Student: The target is a ChbG/HpnK family deacetylase from Enterococcaceae: MMHCIKKRFQMKAEHYLIVSADDFGLVPSVTEGIIEGLSNGCITETNYIATSDYCVEAARLAKINQINHMGIHLNLEIGRSCYNGSKLPNEIMIVGTSEYYEWVEKEFFAQCEYLLNQGLILTHLTYHKNIIIDYKMADIIIKIAQFYDVPIRRVTDERLNTYLTNAGIKMPDKRISNVVGIDYSINYLYESLKISNGNNSSVVEVICHPGYLSEELSKVSSLDTSRLKELKLFTDLQTICMIRKEGYKLKNYSILGEK

The starting nanobody is: EVQLVESGGGLVQPGGSLTLSCAASGFTSGIRLMAWYRQAPGKKRELVAGVSRGGLTYYMDSVKGRFTISRDNAKNSVYLQMNSLRAEDTAVYYCAAYVFNGEPSLYWGQGTLVTVSS

Predicted starting complex, target first:
Amino acid sequence: MMHCIKKRFQMKAEHYLIVSADDFGLVPSVTEGIIEGLSNGCITETNYIATSDYCVEAARLAKINQINHMGIHLNLEIGRSCYNGSKLPNEIMIVGTSEYYEWVEKEFFAQCEYLLNQGLILTHLTYHKNIIIDYKMADIIIKIAQFYDVPIRRVTDERLNTYLTNAGIKMPDKRISNVVGIDYSINYLYESLKISNGNNSSVVEVICHPGYLSEELSKVSSLDTSRLKELKLFTDLQTICMIRKEGYKLKNYSILGEK
Amino acid sequence: EVQLVESGGGLVQPGGSLTLSCAASGFTSGIRLMAWYRQAPGKKRELVAGVSRGGLTYYMDSVKGRFTISRDNAKNSVYLQMNSLRAEDTAVYYCAAYVFNGEPSLYWGQGTLVTVSS
């Protein structure tokens, strides 16, 4: 009796890791680095910035490299609004007003639609910076995720995550950011990925910002030299081996879209 | 073979009505989202209305109150009732089906032309 039960539990526990690269399309050097990580590393997912000057070329490069689906990287500060073409951030509307939330909803739908118009397929929602900070923003995310029937990235506020999951929205069990820490080493990533409950299946998302350096990047992001270190970490064979030795199967967001 | 076939387009006077139909065939799994998009000459394709498999609907602002989307899951069909038509509604209307069968897929019909003119 006990041996059969233990075998059944052992066969059922699965641990999945999504290695998710943000800022696809921010500038060409970031796009190229993300494609390198997807093709030759252990990056399994990426997230599209629909508002940048470089987003059309990034979508073309994605399709050339057989990257046909990805998440949207919803943002309110980079480039130009997909809804009306105005400069971001929106400095005319007062944050917290009903007019602001109505515009945000239209903008986020427009960003998702922009991804689709490039011939890519939307699989999940992510966020540039911590912009899902209240229940009105969470209600917008619920509406978009329900319409497209897609999972979302876990937000930082656990009360909002509970609110989102109570609405039936699927998300990873855990998110890990700041994966390289101060020393940008495999040891910091290893400590972040340790499985503390091996009897329960889990889906973990690791968020990274890989990329190559460029003059264009230094003009728009303070994350430039760190991007190269993250690219090196997630293309290192020893990182891939460590992830597998810890019991993870590498997956993309499709693991959450099933059912 | 997977197909989406639109019908019901045509020429109509301002203030008139049309019903667009889209029949989906060849799908082996449930369709997550059925939607109508439109594209006017020189414009980007835009979402007009959509309906999820759970019945949640969305309408773009300019058609809200005038257009109604509905779905018949038994027939794998989606309908767009367009009332109070305006010249600005003139476009090619496309049916779209969003499907997840292990991997996400988005299918498009070939389109049906709606012309609103006096």

Where do they meet?

Tutor: The site spans helical target residues, including E113, Q146 and F147, and loops around H69, T123, D149 and G257. The nanobody uses its three CDR loops and part of its framework. Every structure and effect on binding here is a prediction model's estimate, not a measurement.

Student: Taking that nanobody as the parent sequence, what does L33Y/G50R/R53Y do?

Tutor: It is predicted to be very damaging. Binder L33 lies against target F147 and Y148, binder G50 grazes F147, and binder R53 forms a salt bridge with target D149. The variant cannot be placed reliably. Crowding around F147 is plausible, but no single substitution can be blamed.

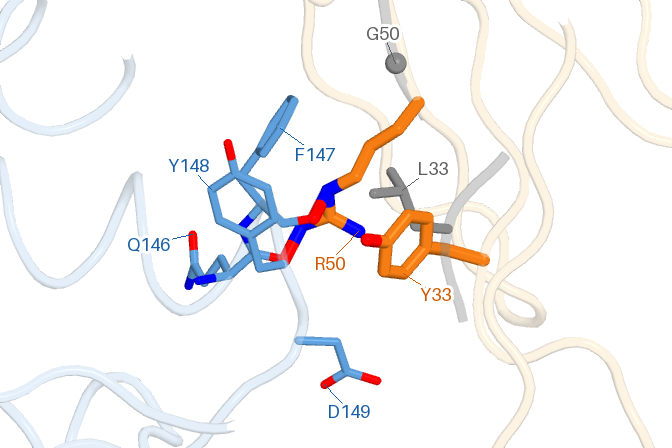
G50R and L33Y near target F147 and Y148, with old side chains gray, new ones orange and target residues blue. Here and below, any dashes link polar atoms that lie close in one sampled model; the text goes by what most predictions agree on, which may be fewer bonds.

Student: And L56V, in CDR2?

Tutor: That is expected to enhance affinity greatly. Leucine rests on target Q146, whereas valine touches both Q146 and F147, and binder S52 now meets F147 too. The shorter side chain may let the loop settle against the helix. This becomes the parent sequence.

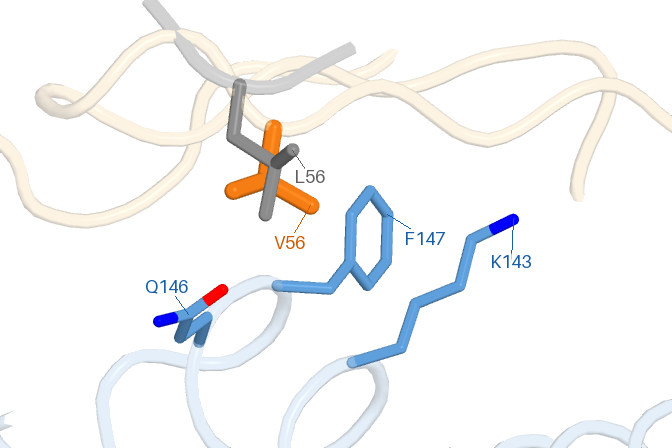
L56V beside target K143, Q146 and F147.

Student: What about R32T/G50K/R53N?

Tutor: The variant is far less likely to bind, by the model. In the parent sequence, both arginines engage target D149, and binder R32, in CDR1, also hydrogen-bonds to the backbone of target G257. No dependable pose emerges after the change. Losing the arginines could matter, as could inserting lysine beside target F147.

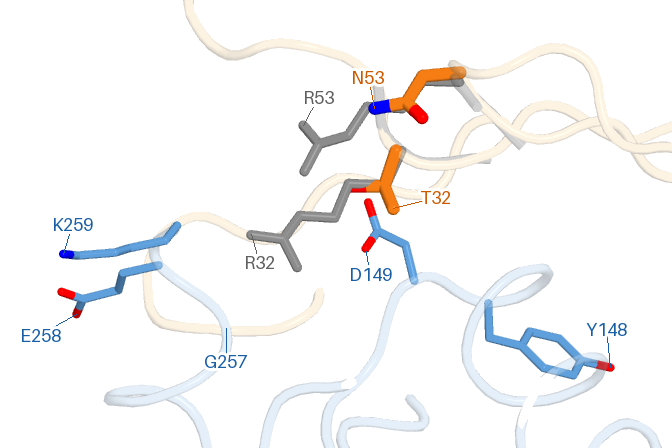
R32T and R53N overlaid on the earlier pose, near target D149, G257 and K259.

Student: How does P104R fare, in CDR3?

Tutor: It is predicted to be advantageous, and is kept. Proline sits against target H69, I121 and T123. Arginine contacts target T123 and V150, hydrogen-bonds through its own backbone to H69, and bonds to the backbones of target L122, Y148 and D149. These gains apparently outweigh the losses nearby: binder R32 gives up its bond to the D149 backbone, and binder Y98 trades target I121 and L122 for L116.

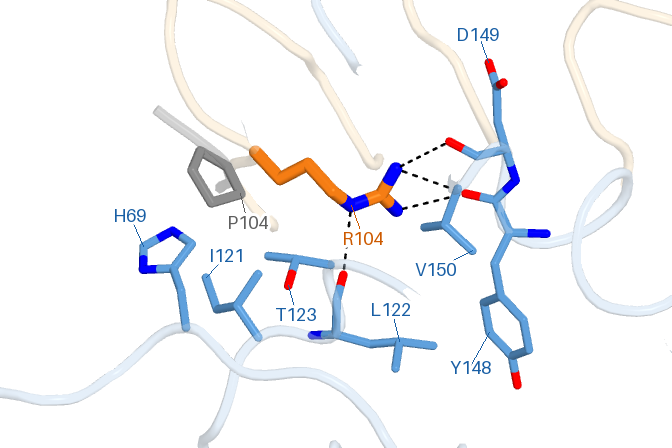
P104R among target H69, L122, T123, Y148 and D149.

Student: What happens with S52H?

Tutor: It is expected to reduce affinity sharply. Serine fits against target F147, but histidine only brushes F147 and D149. The nanobody shifts, and its R32, R53 and V56 lose interactions with target G257, D149 and Q146, respectively. There is probably too little room for a ring.

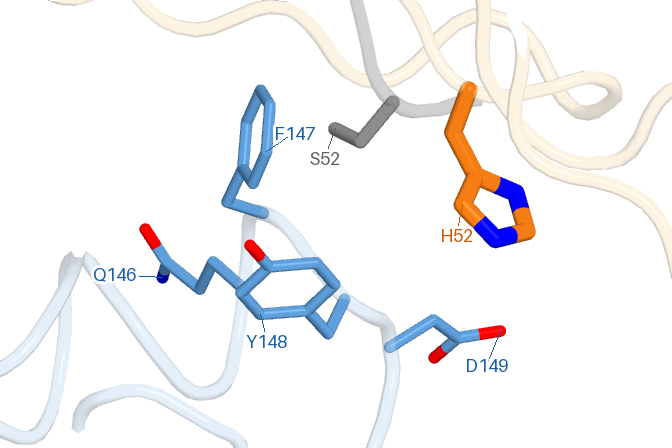
S52H near target Q146, F147 and D149.

Student: And R32K?

Tutor: That is predicted to be damaging. Lysine preserves the packing and salt bridge with target D149, but loses arginine's hydrogen bonds to the backbones of target G257 and K259. Charge alone seems insufficient, since arginine's branched tip can serve several partners at once.

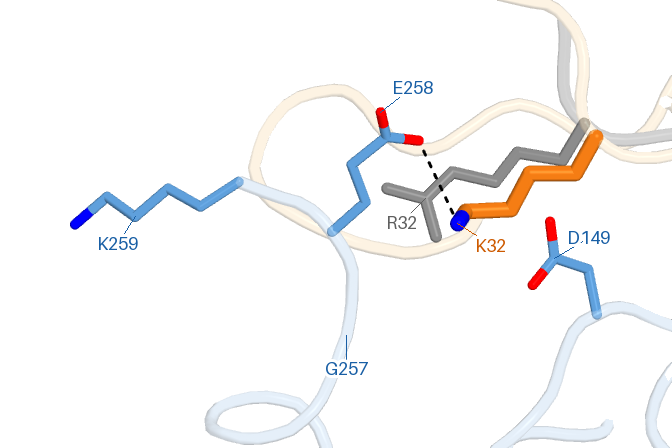
R32K with target D149, G257 and K259.

Student: What comes of R53S/Y58P/R104W?

Tutor: This variant is more likely to bind, by the model, and becomes the parent sequence. Binder S53 lacks arginine's salt bridge to target D149 and its bond to the K259 backbone. Binder P58 covers target F109 and F147, as tyrosine does. Binder W104 keeps the backbone bond to target H69 and exchanges arginine's other hydrogen bonds for broader packing, across target T123, V150, P151 and G257. Meanwhile, binder Y98 returns from target L116 to I121 and L122, and binder S52 bonds to the backbone of target Q146. This step alone cannot apportion the credit.

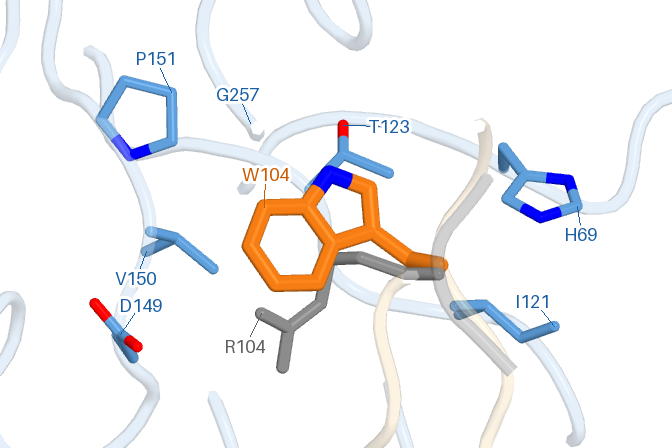
R104W among target H69, T123, V150, P151 and G257.

Student: How about R32H?

Tutor: A large drop in affinity is expected. Histidine still touches and hydrogen-bonds to target D149, but the salt bridge and the bond to target G257 disappear, and binder L33 loses target Y148. Being shorter and mostly neutral, histidine presumably cannot link these two target loops.

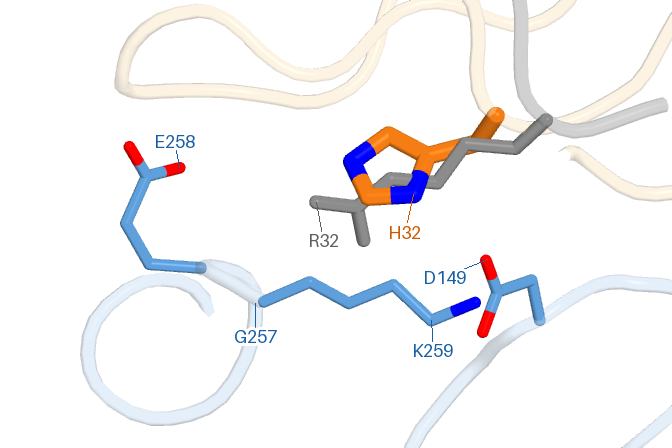
R32H beside target D149, G257 and K259.

Student: What does S52K do?

Tutor: It makes the nanobody much less likely to bind, by the model. Serine lies on target F147 and bonds to the Q146 backbone, while the lysine variant has no trustworthy placement. Together with histidine, this suggests the position needs something small.

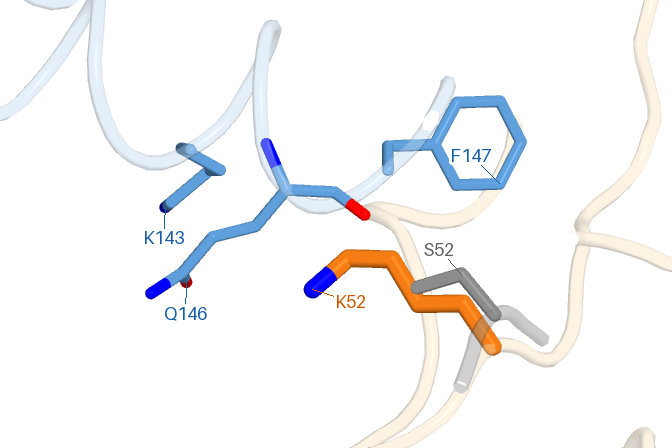
S52K superimposed on the earlier pose, with target K143, Q146 and F147.

Student: And F100W, in CDR3?

Tutor: It is predicted to be severely damaging. Phenylalanine nestles against target S254, G257 and E258. With tryptophan, the model finds no convincing arrangement. The larger ring may not fit, though there are no contacts to confirm that.

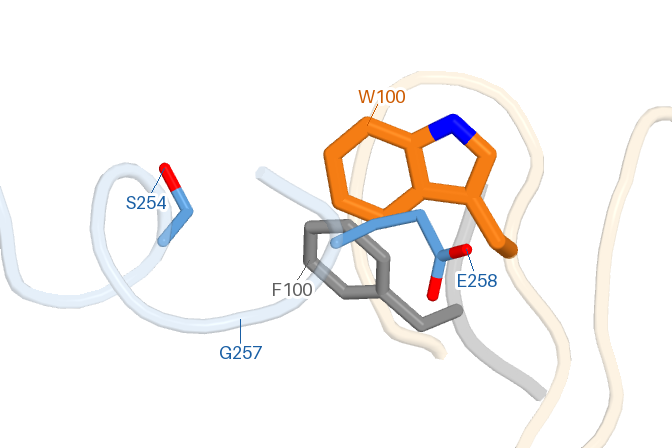
F100W near target S254, G257 and E258.

Student: What about R32W?

Tutor: That is expected to reduce affinity greatly. Arginine ties together target D149, G257 and K259, whereas the variant's position is uncertain. Tryptophan is bulky and uncharged, which probably suits this polar spot poorly.

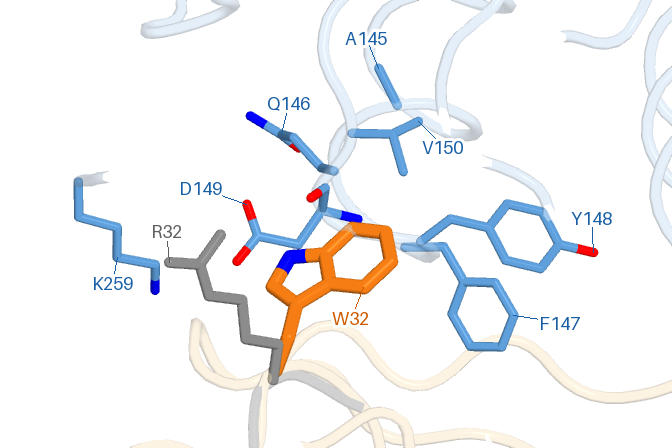
R32W laid onto the earlier pose, near target Y148, D149 and K259.

Student: What if W104R restores arginine there?

Tutor: The result is far less likely to bind, by the model. Arginine regains its bonds to the backbones of target L122, Y148 and D149, but lacks tryptophan's packing on V150, P151 and G257, and binder F100 loses target S254. This isolates one part of the earlier triple substitution: alongside binder S53 and P58, tryptophan is strongly favored, perhaps because burying its broad face is worth more than those bonds. W104 stays.

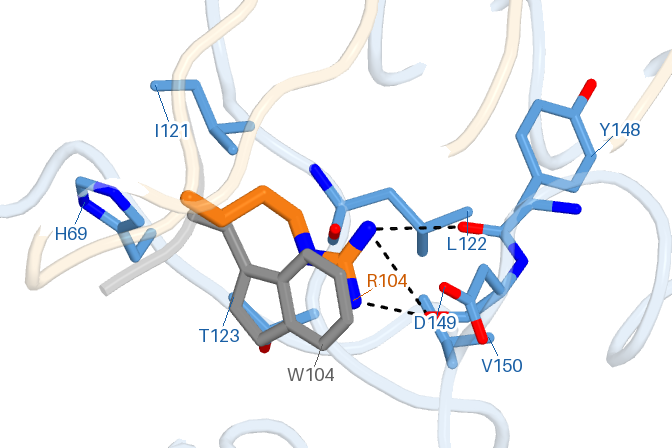
W104R among target L122, T123, Y148, D149 and V150.

Student: How does P58H turn out?

Tutor: It is expected to enhance affinity, and enters the parent sequence. Both residues touch target F109 and F147. Binder R32 regains its bond to the backbone of target D149 and binder D61 gains packing against target K106, while binder S52 loses its bond to target Q146. Histidine's ring may suit the two phenylalanines, but the contacts do not clearly explain the gain.

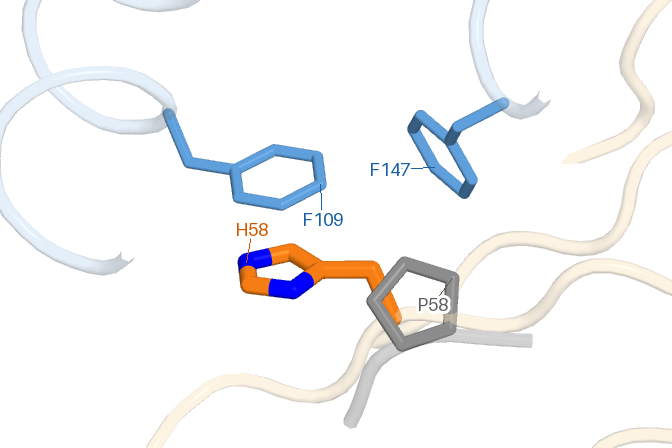
P58H beside target F109 and F147.

Student: And W104Y?

Tutor: It is predicted to be tolerated, with essentially no change, so the parent sequence stands. Tyrosine retains the contacts with target H69, T123, V150 and G257. It loses target P151, Y253 and S254, but adds a hydrogen bond to the D149 backbone, which may compensate.

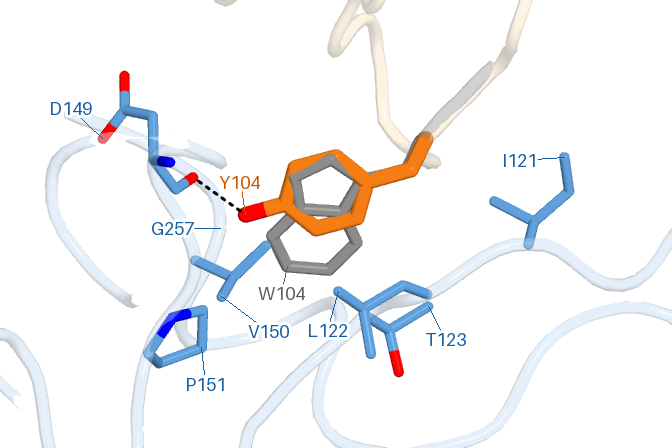
W104Y among target T123, D149, V150, P151 and G257.

Student: Which design ranks highest overall?

Tutor: The one carrying R53S/L56V/Y58H/P104W, which by the model is far more likely to bind than the start: EVQLVESGGGLVQPGGSLTLSCAASGFTSGIRLMAWYRQAPGKKRELVAGVSSGGVTHYMDSVKGRFTISRDNAKNSVYLQMNSLRAEDTAVYYCAAYVFNGEWSLYWGQGTLVTVSS

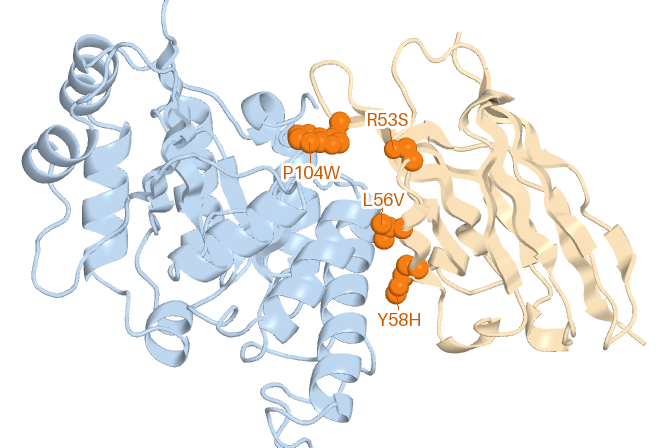
The final complex, with the target pale blue, the binder pale orange and side chains that differ from the start as orange spheres.

Student: So what does this target want from a binder?

Tutor: The predictions favor arginine at binder position 32, linking target D149 to the G257 backbone, and tryptophan or tyrosine at 104, covering target T123 and V150. Around target F147, they favor a compact CDR2 with serine at 52, valine over leucine at 56, and histidine over proline at 58. The salt bridge from binder position 53 appears dispensable, at least in combination with other substitutions. Binder Y37 and D61 supply framework contacts to target E113 and K106, though no step tests them.

The predictions argue against replacing binder R32, even with lysine, against large side chains at 52, and against enlarging F100 to tryptophan. Long, positive residues at binder position 50 are also suspect, although they appear only alongside other substitutions.